The target is UPF0342 protein BT9727_0768 from Bacillus thuringiensis subsp. konkukian.

Target sequence: MTKNIHDVAYELQKAIAENDDFKTLKESYAAVQADAASKNLFDEFRTMQLSLQQKMMQGQEITEEDNQQAQEVVVRIQQDAKITKLMETEQRLNVVIGDVNKIIMKPLEELYSAQQQA

Starting nanobody, numbered sequentially along the chain: QGQLVESGGGLVQPGGSLRLSCADAGSLFVIFPLGWYRQAPGKERELVARINLLGSTNYADFVKGRFTISRDNAKSTLYLQMNSLKPEDTAMYYCAKWWYGVVDESDAYWGQGTRVTVSA

All structures and outcomes here are computed predictions, unverified by measurement.

The first mutant is L53Y, in CDR2, and it is predicted to be a far looser binder than the starting design, our baseline. Leucine rests against the target's F45 and M87. Tyrosine keeps both, adding contact with target V74 and a backbone hydrogen bond to Q78. The added contacts do not explain the loss, but a large ring with a polar tip may fit poorly in this hydrophobic patch. The binder keeps L53.

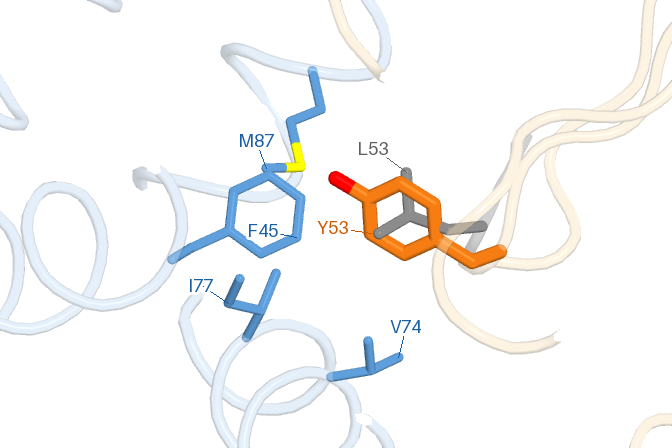
L53Y, with the old side chain in gray, the new one in orange, and target residues F45, V74, I77 and M87 in blue. Throughout, dashed lines are the polar contacts of just the one model drawn; the text follows the consensus of the predictions, so the two can differ.

Together, L28I, N52L and Y109L make no real difference to predicted binding. At binder position 28, isoleucine retains target L52 and the backbone hydrogen bond to N67, but no longer packs against I62 or N67. The binder's new L52 trades a backbone hydrogen bond to target Q91 for contact with M87, while position 109 only grazes target M56 either way. The baseline stands.

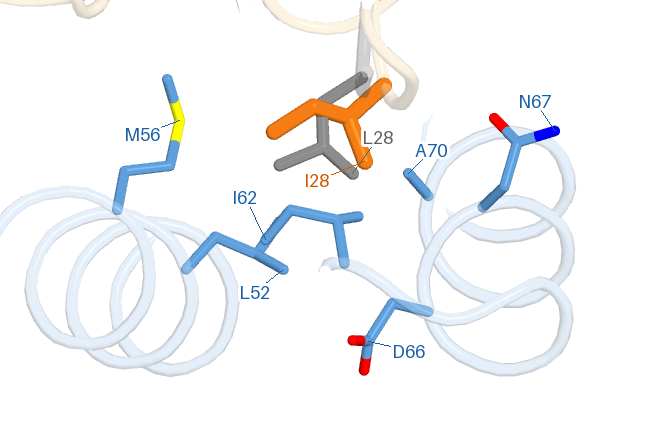
L28I beside target residues L52, M56, I62 and N67.

The mutant with V30T, I31L and W99Y is expected to underperform the baseline. The binder's L31 reaches target F45 and M48, but T30 loses target A70. In CDR3, tyrosine at 99 gives up target L52 and M56 while picking up L50, and nearby binder L28 loses target L52 and I62. Thinner coverage of this hydrophobic surface is a plausible cause, though no substitution is tested alone. None is kept.

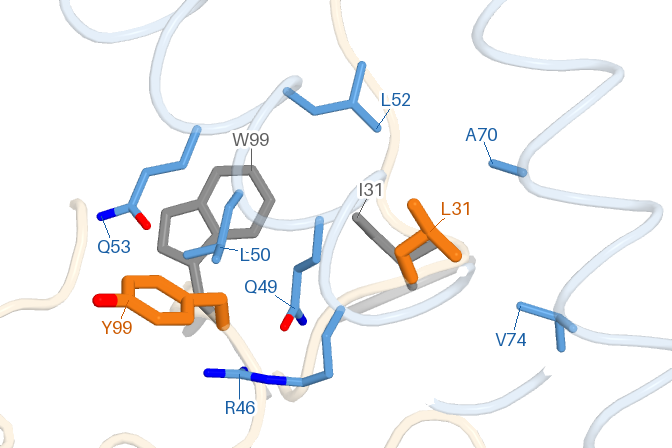
I31L and W99Y with target residues Q49, L50, L52, Q53 and A70.

For Y100F, the predicted change in binding is an increase. Both rings lie among target F42, F45, R46, M87 and E90. Removing the hydroxyl costs a hydrogen bond to target E90, while a backbone hydrogen bond to R46 joins the one to Q49. A buried hydroxyl must shed its water, and its bond to glutamate may not repay that cost in a largely nonpolar pocket. This mutant becomes the baseline.

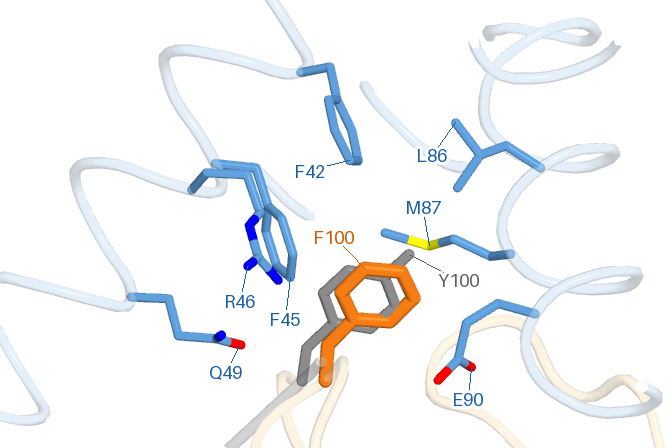
Y100F among target residues F42, F45, R46, M87 and E90.

Next come I31Y, L53I and V102N, and the result is a looser binder in the model. Where isoleucine at 31 touches target A70, tyrosine also reaches F45, M48, Q49 and V74 and hydrogen bonds to the backbone of F45. Binder I53 adds target V74 and a backbone hydrogen bond to Q78, and N102 preserves the backbone bond to target N94. However, binder V30 loses target A70, suggesting that the tyrosine crowds its neighbor. The set is dropped.

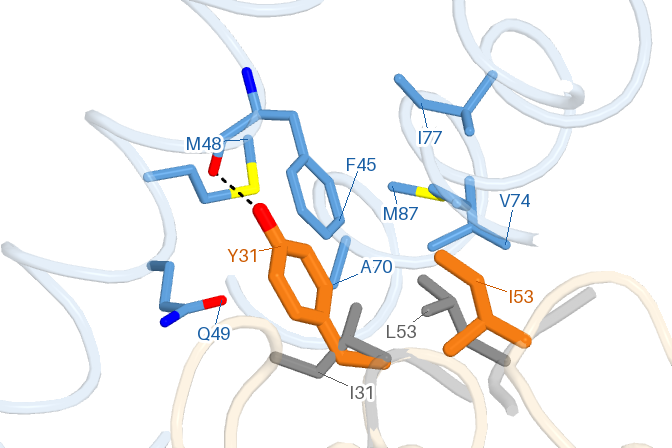
I31Y and L53I near target residues F45, M48, A70, V74 and M87.

Combining L54V, V102T and V103I makes the nanobody bind slightly better, by prediction. The smaller valine at 54 lets go of target I77 but holds Q78, T84 and M87. Threonine at 102 keeps the backbone bond to target N94, and position 103 shifts from target N94 to I97, a more natural partner for an aliphatic side chain. Binder I31 and L53 also gain target V74. The credit cannot be divided, and all three substitutions enter the baseline.

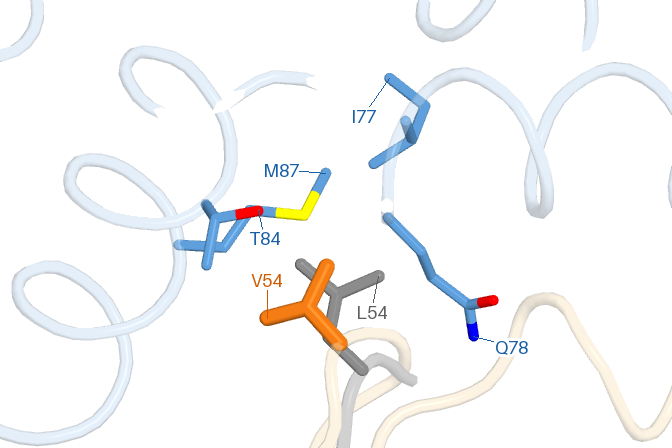
L54V against target residues I77, Q78, T84 and M87.

With I31L, L53I and I103F, modelled binding parallels the baseline. Leucine at 31 exchanges target V74 for F45 and M48, and isoleucine at 53 also loses V74. Phenylalanine at 103 adds target E90 and N94 to its contact with I97. These hydrophobic swaps seem to redistribute packing without improving it, and they are not carried forward.

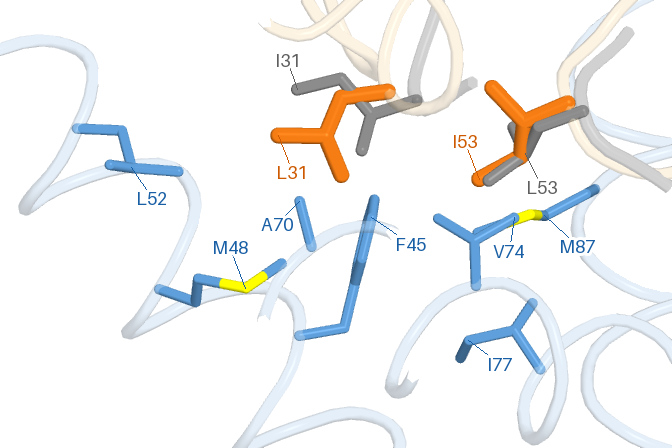
L53I and I31L with target residues F45, M48, A70, V74 and M87.

For I31L, N58D and F100Y, the computed change in binding is a slight decrease. Binder L31 again reaches target F45 and M48. Aspartate at 58 settles against target Q91, R92 and V95, where asparagine makes only glancing contact. Tyrosine at 100 restores the hydrogen bond to target E90, but binder R50 and N52 lose theirs to target N94 and Q91, respectively. The result agrees with the earlier preference for phenylalanine, although N58D may contribute. The baseline is unchanged.

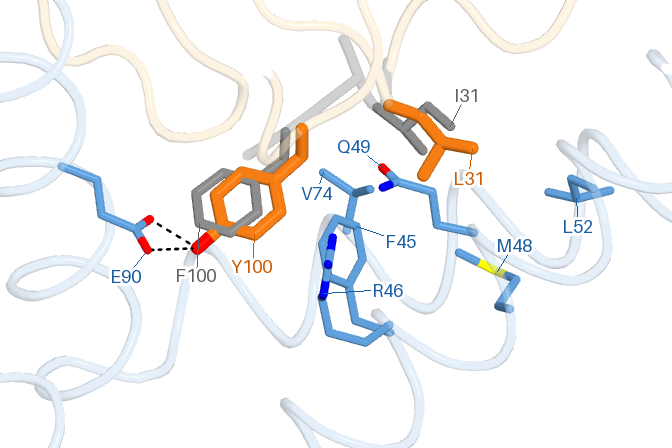
F100Y and I31L among target residues F45, R46, M48, Q49 and E90.

V54H is evaluated alone, and it yields a looser predicted binder. Histidine hydrogen bonds to the backbone of target Q78 and still touches T84, but gives up valine's packing against Q78 and M87. Farther away, binder E44 loses its salt bridge to target K106. A polar ring appears to be a poor replacement for compact nonpolar contact here, and valine stays.

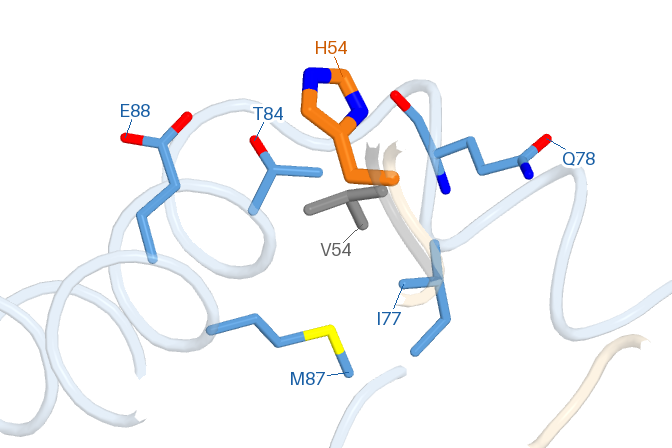
V54H beside target residues Q78, T84, M87 and E88.

I31L, T102S and I103F leave the nanobody's expected binding about the same. Binder L31 repeats its shift toward target F45 and M48, and F103 spreads from target I97 onto E90, L93 and N94. Serine at 102 maintains the backbone bond to target N94, as valine, asparagine and threonine do, so that bond seems to ask little of the side chain. The broader contact brings no evident benefit, and the baseline remains.

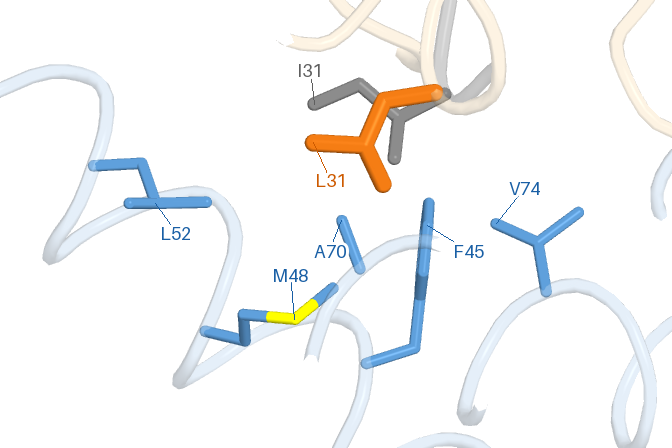
I31L with target residues F45, M48, L52, A70 and V74.

The mutant carrying I31L, W98Y and F100Y roughly matches the baseline in predicted binding. Binder L31 again trades target V74 for F45 and M48, and neither ring at 98 has a lasting contact with the target. Binder Y100 regains the hydrogen bond to target E90 but loses its contacts with R46. Any cost of the hydroxyl is apparently small or offset in this combination. None of these substitutions is adopted.

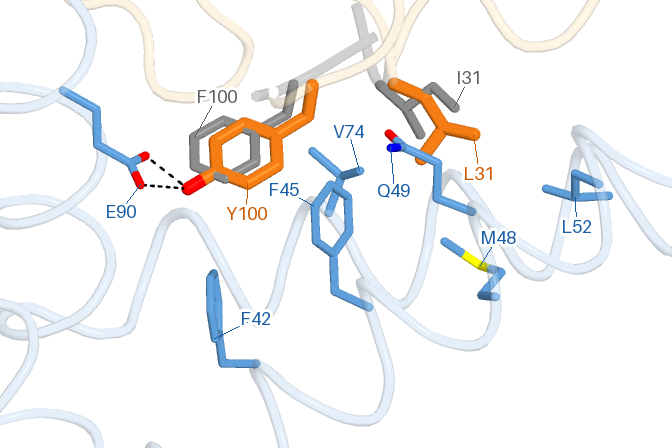
F100Y and I31L near target residues F42, F45, M48, Q49 and E90.

For E105P, the model gives essentially no change in binding. Glutamate forms a salt bridge with target K102, whereas proline merely brushes target N101. Surface salt bridges compete with water and often contribute little, which may be why this one is dispensable. The baseline keeps E105.

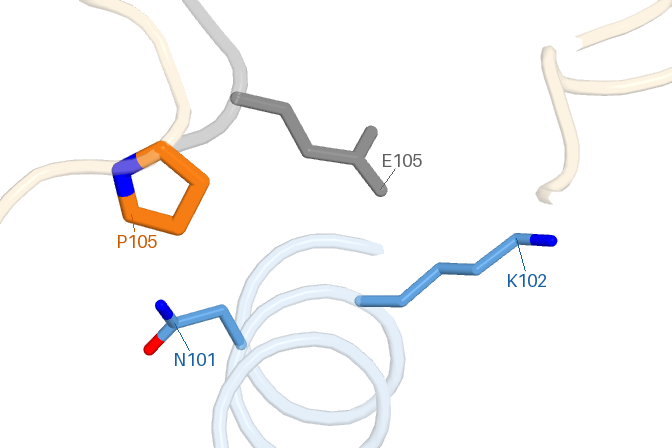
E105P next to target residues N101 and K102.

Now consider L28H, V54G and Y109L, which give a binder predicted to be looser than the baseline. Histidine at 28 gains target M56 and stops packing against N67, though their backbone hydrogen bond survives. Glycine at 54 has no side chain to fill the space beside target Q78, T84 and M87, and position 109 loses its faint contact with target M56. Lost packing at 54 would fit the V54H result, but the other substitutions may share the blame. All are discarded.

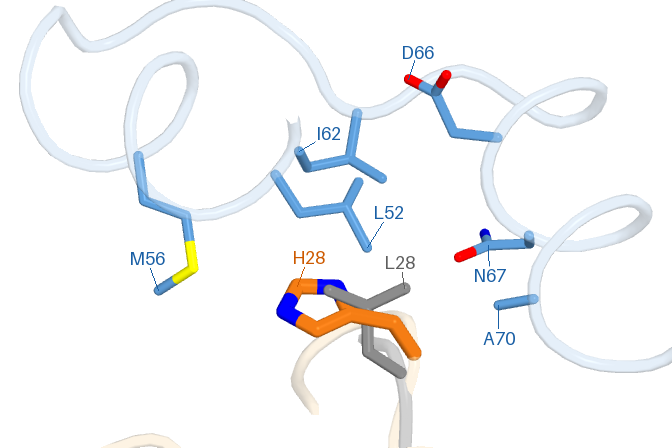
L28H among target residues L52, M56, I62 and N67.

I31L, L53I and W98F together make the nanobody bind slightly better in the model. Leucine at 31 leaves target V74 for F45 and M48 while keeping A70. Isoleucine at 53 preserves leucine's contacts with target F45, V74 and M87, and position 98 still has no stable target partner. Binder R50 and N58 gain packing and a hydrogen bond, respectively, with target Q91. The same pair at 31 and 53 is neutral alongside I103F, so context seems to matter, and the contacts do not single out a cause. All three are kept.

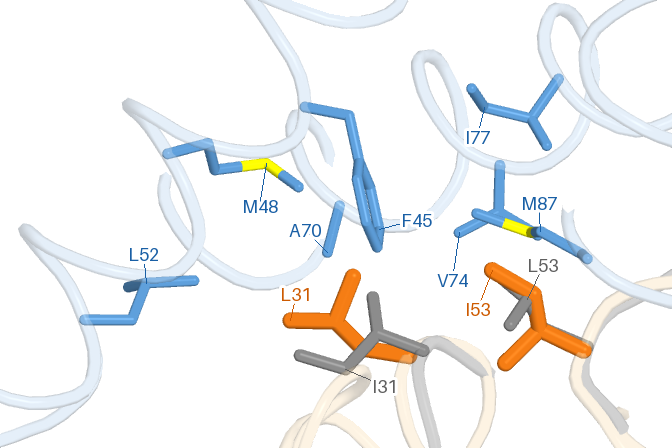
L53I and I31L against target residues F45, M48, A70, V74 and M87.

This last mutant is the best overall, and it is predicted to bind far better than the start. It carries I31L, L53I, L54V, W98F, Y100F, V102T and V103I.

Final sequence: QGQLVESGGGLVQPGGSLRLSCADAGSLFVLFPLGWYRQAPGKERELVARINIVGSTNYADFVKGRFTISRDNAKSTLYLQMNSLKPEDTAMYYCAKFWFGTIDESDAYWGQGTRVTVSA

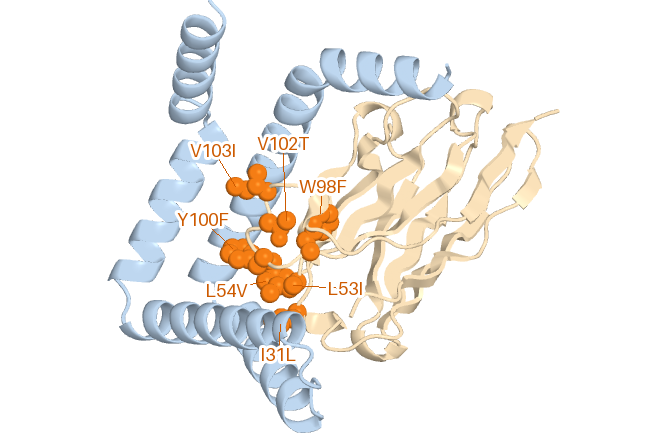
The whole final complex, with the target in pale blue, the binder in pale orange and side chains that differ from the start as orange spheres.

The predictions favor a binder that covers this target's helices with well-fitted nonpolar side chains. Binder position 100 prefers phenylalanine in the pocket around target F42, F45 and M87, the only gain traced to a single substitution. Leucine or isoleucine suits binder positions 31 and 53, and valine or leucine suits 54. Binder L28 and W99 cover the surface around target L52, while V30 lies on target A70 and V74. Hydrogen bonds to target N67, Q78, Q91 and N94, many involving backbone atoms, surround this packing.

The predictions argue most strongly against tyrosine at binder position 53, and plainly against histidine at 54. Tyrosine at 31 or 99 and glycine at 54 are also suspect, though seen only in combinations. Extra contacts or an added hydrogen bond do not reliably improve predicted binding, so the safer choice is a side chain that matches the size and nonpolar character of its site.